Design review of a minibinder against L-rhamnose mutarotase

The target was L-rhamnose mutarotase, an enzyme that interconverts the α and β forms of L-rhamnose. The site lay across two of its helices and the neighbouring strands and loops, including its N-terminus.

Target sequence: MQRVAFQLCIKEGCEQAYDEAHRRVWPELISELRAAGVVEYSIFRRNQDLFLYMEVLSFDSFLQYLDESEVDRRWQQEMADLFVQVPSLRSGERFAMMNEVFHMSGQKTSTTDQERTNERMSSNGS

Starting binder, 66 residues: QNEKPVYSDEELAEIYKEFFAPFEERTKKMGGEEREKQLRKFETFMRFAVANNKKAAAERAAAAQQ

Predicted structure:
Amino acid sequence: MQRVAFQLCIKEGCEQAYDEAHRRVWPELISELRAAGVVEYSIFRRNQDLFLYMEVLSFDSFLQYLDESEVDRRWQQEMADLFVQVPSLRSGERFAMMNEVFHMSGQKTSTTDQERTNERMSSNGS
Amino acid sequence: QNEKPVYSDEELAEIYKEFFAPFEERTKKMGGEEREKQLRKFETFMRFAVANNKKAAAERAAAAQQ
């Protein structure tokens, strides 16, 4: 499991269009995201700034899957006019990736062997 | 930058079961053709995940020898 976060930016005045589109994300895109190994996915917006957070099995594999997805291509085409290049994007980057500087998980009371293994692998990444 | 996880074959198999178990539950009511289509999507993702895990292991080993 990887936790990833990155930034995007929308055009001034596109806030309502962006929010409205995400109230009605296509069911077939949701299906593609789940097939791409996405467990959790949240998008936070403040003004033109977007902060995207995912929990995904493998971010590289997620990107490779979606690069071949016709459904994702159509969604990106529908959304394209809302975006500007995010100011934090460095030359040559595909995503303005954010470093994880802190993570805390809750204690679990069931299925401890599997969860203990997963927690050990996560803590090795810090 | 966060370092990519590297999993054993057994860990990948358990992660695969964990990620796809809910998908299998949702596909039980689908017709056979649609169910096979959904399962092929998961297999496609897993081919990428296996390949990227091998790449991450090789990159970690190379970095450790610098």

In the starting model, the binder's N-terminal loop lay against target M1, Q2 and D60. Its first helix covered target L57 and reached R34 and A35, while its second ran over target E32, A36, G37, S61, Q64 and Y65. All structures and effects on binding described here were computational predictions, and none was measured. Each variant was made from the baseline, meaning the best design up to that point, and compared with it.

In the model, A49→L in the binder's second helix appeared to leave it far better at binding the target. Alanine and leucine made the same backbone hydrogen bond to target S61, while binder K41 gained packing against target E32 and binder F48 against target E68. The larger side chain may have seated the helix better, though the contacts did not explain the size of the gain. This variant became the baseline.

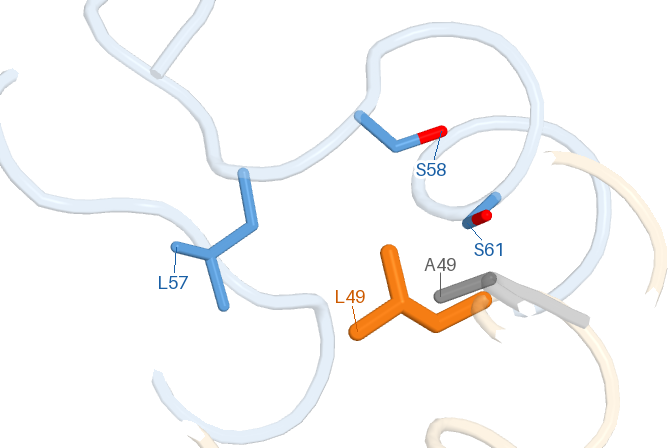
Binder A49→L, with the old side chain in gray, the new one in orange, and target L57, S58 and S61 in blue. These views use one predicted model apiece and draw its polar contacts as dashes; the discussion ignores those that don't recur across predictions.

F48→Q, also in the second helix, was predicted to reduce affinity. The phenylalanine had rested against target S61, Q64, Y65 and E68 and made a backbone hydrogen bond to S61, whereas glutamine only grazed S61, Q64 and Y65. Binder L49 gained contact with target L57 but lost its own bond to S61. Glutamine probably offered too little in exchange for the ring's broad contact, and it was not kept.

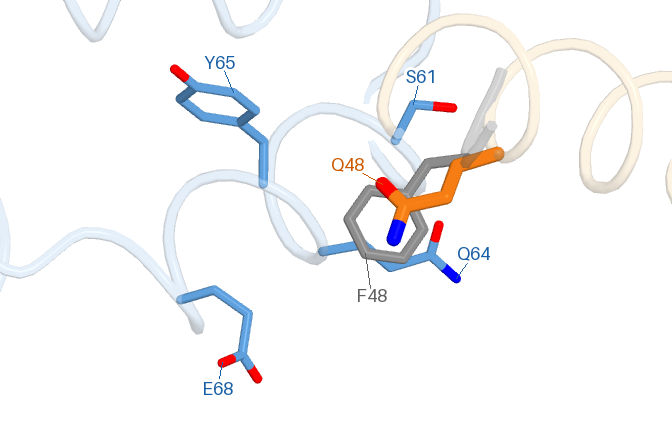
Binder F48→Q beside target S61, Q64, Y65 and E68.

The N52→S change, a turn further along that helix, hurt predicted binding severely. Both residues hydrogen-bonded to target S61 and Q64, so the contacts did not account for the loss. The longer amide may have reached those partners with better geometry than a short hydroxyl could. The baseline retained N52.

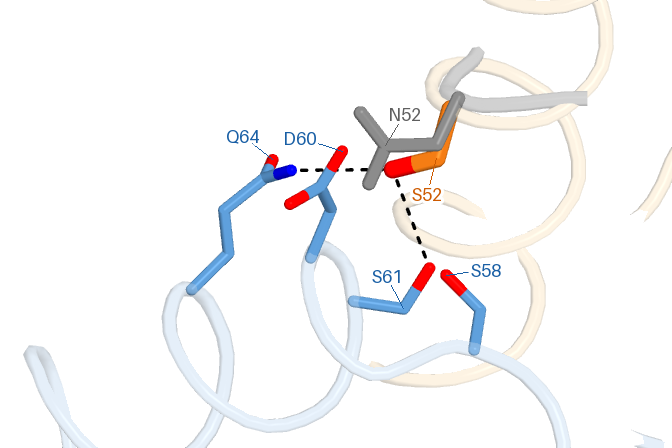
Binder N52→S with target S58, D60, S61 and Q64.

For this binder, P22→D in the first helix together with F48→N in the second was predicted to help binding. Proline had made no lasting contact, while aspartate formed a salt bridge with target R34. Asparagine kept only target Q64 from the ring's former partners. Elsewhere, binder R26 settled against target R34 and A35 and binder N2 bonded to the backbone of target E100, while binder K41 lost its packing on target E32 and binder L49 its bond to target S61. The new charge pair was a plausible contributor, but neither mutation was tested alone. Both entered the baseline alongside L49.

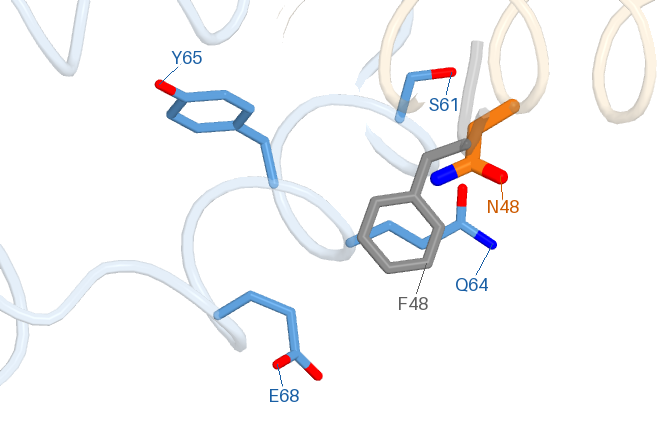
Binder F48→N beside target S61, Q64, Y65 and E68.

With K41→A in the second helix, the design ranked below the baseline in predicted binding. Lysine had formed a salt bridge with target E32 and both hydrogen-bonded to and lain against target Y65. Alanine, with neither the charge nor the reach, made only faint contact with Y65, which likely explained the decline. K41 stayed.

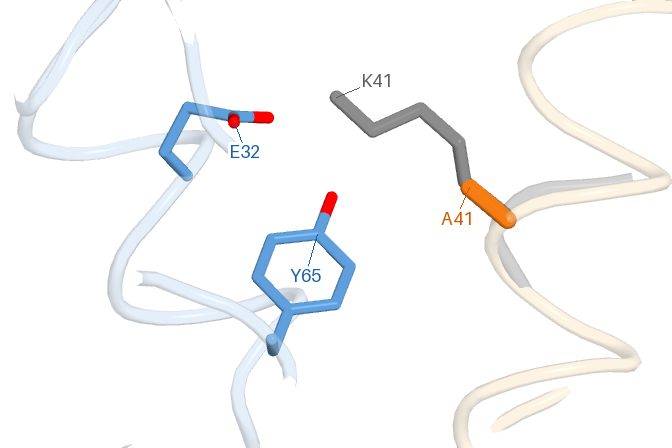
Binder K41→A with target E32 and Y65.

As modelled, F19→Q in the first helix made the design a better binder. Phenylalanine had covered target A35, G37 and L57. Glutamine still leaned on L57 and added a hydrogen bond to the backbone of target R34, suggesting that this edge of the site suited a side chain able to pair with exposed backbone. Binder Y7 also gained packing against target M1, binder R26 shifted from target R34 and A35 to S31, and binder K41 lost its hydrogen bond to target Y65. Q19 was carried forward with L49, D22 and N48.

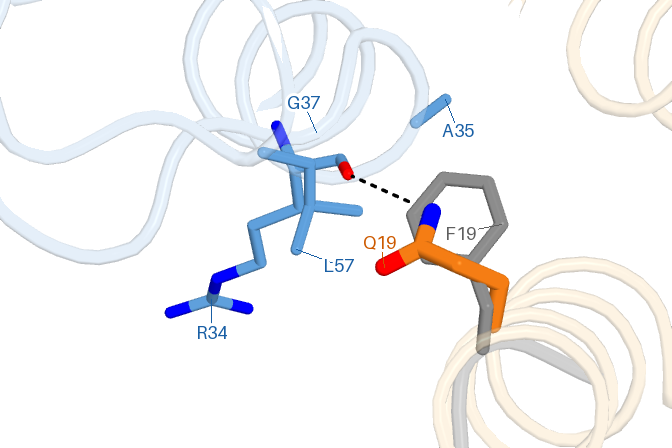
Binder F19→Q among target R34, A35, G37 and L57.

E3→K, in the binder's N-terminal loop, was computed to be neutral for affinity. Glutamate and lysine each only brushed target Q2, so the reversed charge apparently had little to act on. The baseline was unchanged.

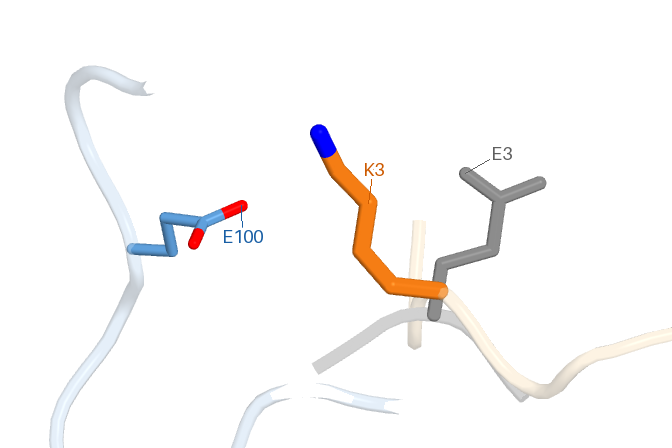
Binder E3→K shown with target E100.

The N48→S change in the second helix was neutral for predicted binding. In place of asparagine's packing against target Q64, serine hydrogen-bonded to target S61 and Q64, and the backbone bonds from binder positions 48 and 49 to S61 returned. Binder R26 also gained contact with target A35. Surface hydrogen bonds compete with water, which may be why the additions brought no net benefit. N48 was retained.

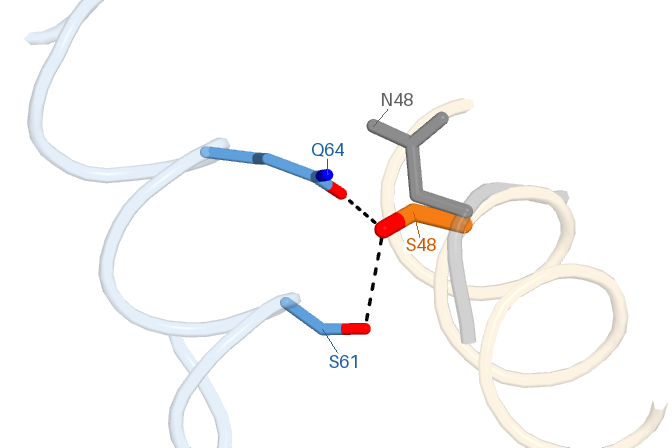
Binder N48→S next to target S61 and Q64.

For this binder, K41→E was predicted to hinder binding greatly. Lysine had paired with target E32 and lain along target Y65, but the variant could not be placed reliably on the target, so its contacts were unknown. Repulsion between the new glutamate and E32 was a reasonable inference from the earlier pose. The mutation was dropped.

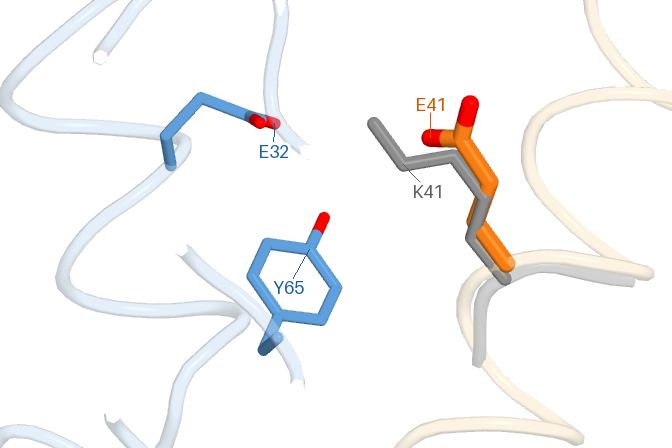
Binder K41→E, laid onto the earlier design's pose, with target E32 and Y65.

With K4→M in the N-terminal loop, the binder was expected to bind about as well as the baseline. Lysine's salt bridge to target D60 gave way to methionine packing against target S58. Binder N2 added a backbone hydrogen bond to target Q2, and binder P5 met target M1. These contacts may have offset the lost charge pair, or that pair may have contributed little. K4 remained.

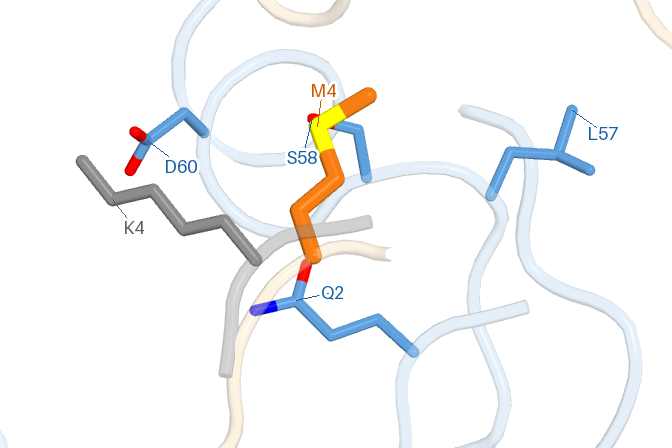
Binder K4→M near target Q2, L57, S58 and D60.

In the model, Y7→L in the same loop left the binder worse at binding the target. Tyrosine had packed against target M1 and L57 and hydrogen-bonded to the backbone of both, while leucine scarcely reached M1. The ring and its hydroxyl probably anchored the loop, although removing both at once could not separate their roles. The baseline kept Y7.

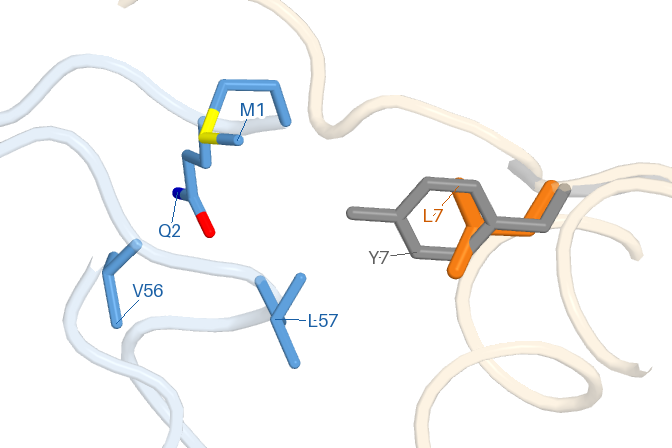
Binder Y7→L with target M1, Q2, V56 and L57.

The pairing of I15→F in the first helix with N48→S in the second was predicted to be affinity-neutral. Phenylalanine rested on target L57 as isoleucine had. Serine again replaced packing on target Q64 with hydrogen bonds to S61 and Q64, and binder L49 regained its backbone bond to target S61. Since serine alone had been neutral, the larger residue at position 15 seemed tolerated without adding anything. Neither mutation was adopted.

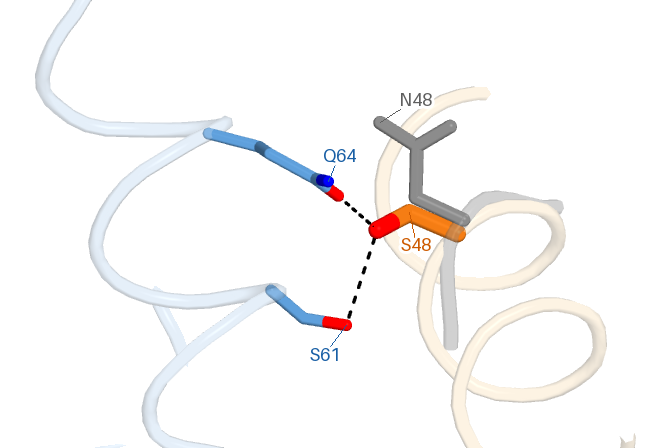
Binder N48→S, from the paired variant, beside target S61 and Q64.

The K41→V change hurt modelled binding badly. Valine lay against target A35 and Y65 but could not replace lysine's salt bridge to target E32. Further along the second helix, binder F45 lost contact with target Y65 and binder L49 with target L57. Binder R26 traded packing on target S61's distant counterpart in the other helix, S31, for hydrogen bonds to it, and came close to the like charge of target R34. Hydrophobic contact seemed a poor substitute for the charge pair, and the branched side chain may also have disturbed the helix. Valine was not kept.

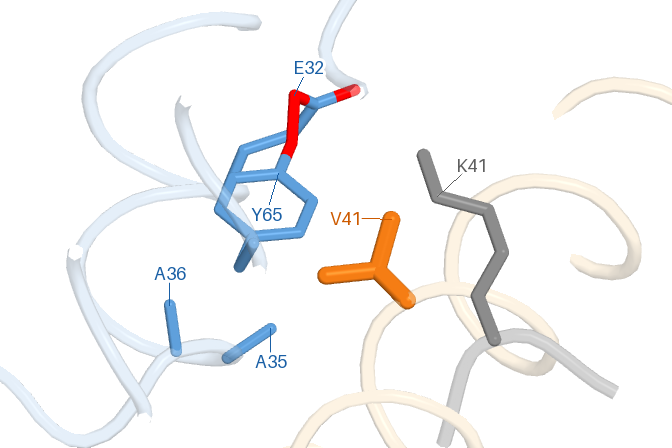
Binder K41→V among target E32, A35, A36 and Y65.

For this binder, Q19→Y in the first helix combined with F45→M in the second hindered predicted binding. Tyrosine lay on target G37 and L57 without glutamine's hydrogen bond to the backbone of target R34. Methionine kept the phenylalanine's contacts with target A36, S61 and Y65 but lost G37 and L57, and binder R26 left target S31. Either mutation could have caused the decline, and neither was carried forward.

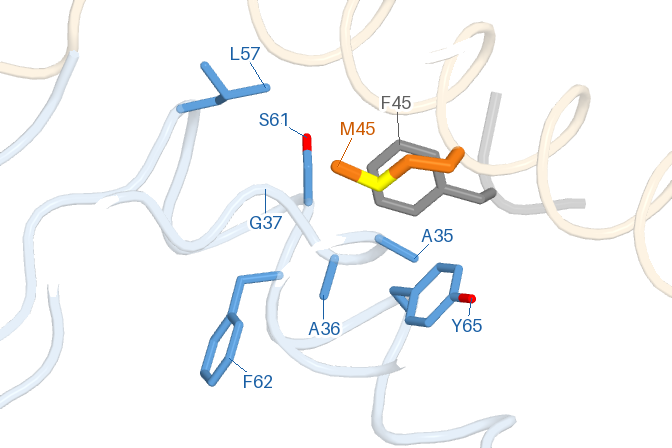
Binder F45→M with target A36, G37, L57, S61 and Y65.

With E3→R in the loop and F45→L in the second helix, the design fell far below the baseline in predicted binding. Arginine, like glutamate, only skimmed target Q2. Leucine held on to target A36 and S61 but gave up G37, L57 and Y65, and binder Q19 lost its bond to the backbone of target R34. Because lysine at position 3 had been neutral, the loss of the ring was the likelier cause, though it was not isolated. The baseline stood.

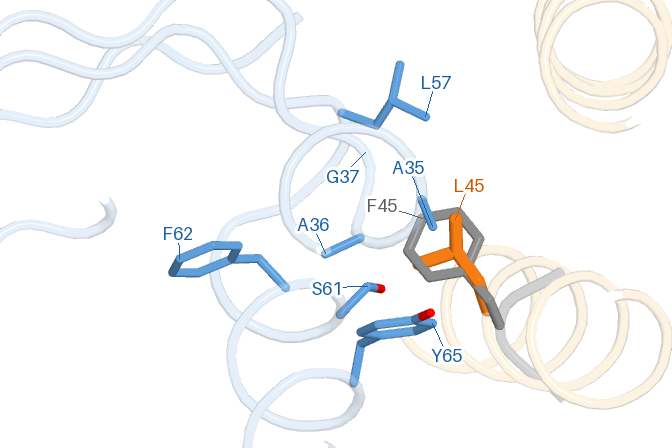
Binder F45→L with target A36, G37, L57, S61 and Y65.

In the model, K41→R appeared to leave the binder no better or worse at binding. Arginine preserved the salt bridge to target E32 and the packing against target Y65, and added a hydrogen bond to Y65. Set beside alanine, glutamate and valine, it suggested that the position needed a long, positively charged side chain, with either basic residue sufficient. Lysine stayed in the baseline.

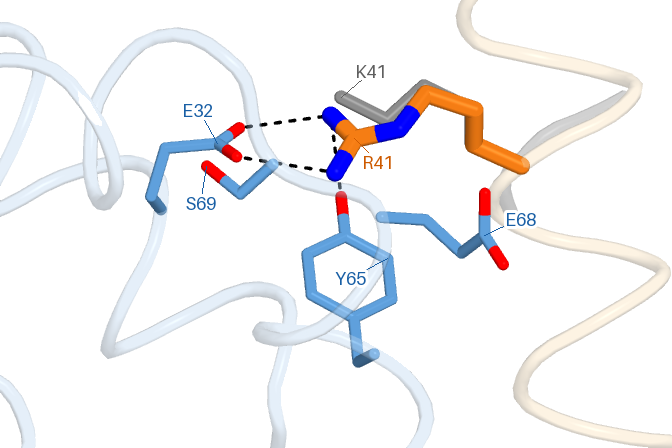
Binder K41→R near target E32, Y65, E68 and S69.

N2→I in the loop together with F45→V in the second helix was computed to reduce affinity sharply. Isoleucine exchanged asparagine's hydrogen bond to the backbone of target M98 for packing against target F59 and M97. Valine reached only target Y65, losing A36, G37, L57 and S61. Binder Q19 again lost its bond to target R34, although binder R26 met target A35 and binder N48 bonded to target Q64. The uncovered patch offered a likely explanation, but a cost from isoleucine could not be excluded. Both mutations were set aside.

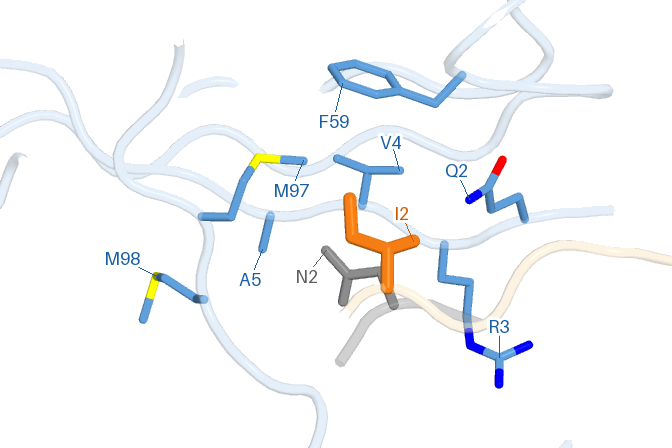
Binder N2→I beside target Q2, R3, V4, A5, F59, M97 and M98.

The D22→N change in the first helix made no clear difference to predicted binding. In the baseline containing Q19, aspartate was only in marginal contact with target R34 and A35, and asparagine found no stable partner. Binder R26 gained a hydrogen bond to target S31 and a salt bridge to target E32, while binder Q19 lost its bond to target R34. The salt bridge seen when D22 was introduced thus seemed dispensable in this setting. D22 was left in place.

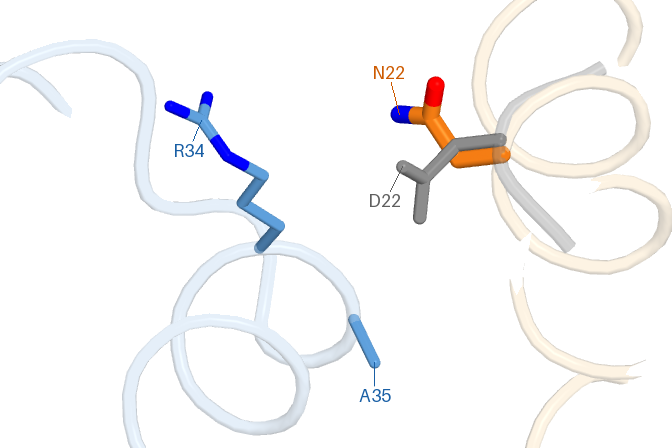
Binder D22→N with target R34 and A35.

With Q38→N in the second helix, the design ranked level with the baseline in expected binding. Glutamine had hardly reached target E32 and Y65, and the shorter asparagine made no persistent contact, so there was probably little to lose. The mutation was not adopted.

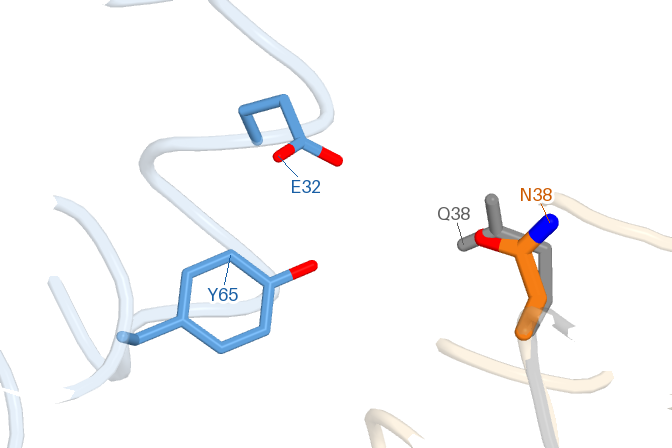
Binder Q38→N with target E32 and Y65.

The best design overall carried F19→Q, P22→D, F48→N and A49→L. It was predicted to bind far better than the starting binder, and its interface was modelled with confidence.

Final sequence: QNEKPVYSDEELAEIYKEQFADFEERTKKMGGEEREKQLRKFETFMRNLVANNKKAAAERAAAAQQ

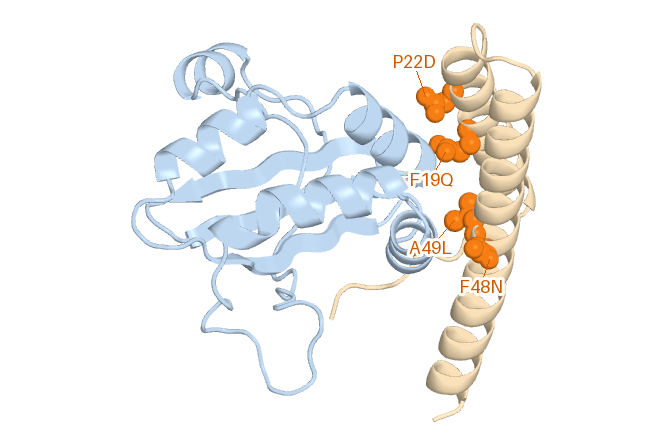
The whole final complex, with the target in pale blue, the binder in pale orange, and the side chains that differ from the start as orange spheres.

Taken together, the predictions favored an interface carried mainly by the binder's second helix. They called for lysine or arginine at position 41 to pair with target E32 and lie along Y65, leucine over alanine at 49 beside target L57, and asparagine at 52 to bond with target S61 and Q64. They also favored phenylalanine at 45, spanning target A36, G37, L57, S61 and Y65, although every replacement there came with a second mutation. Outside that helix, they preferred tyrosine at 7 against target M1 and L57, and glutamine at 19 between target L57 and the R34 backbone. Both combined packing with hydrogen bonding to the target's main chain.

Binder position 48 accepted asparagine or serine equally in designs carrying D22, whereas glutamine had fared worse than phenylalanine. Positions 3, 4, 15 and 38 tolerated the alternatives that left predicted binding level, namely lysine, methionine, phenylalanine and asparagine respectively, and 22 tolerated asparagine. The predictions argued against a short or acidic residue at 41, a smaller aliphatic side chain at 7 or 45, and serine at 52, and they did not reward added surface hydrogen bonds for their own sake.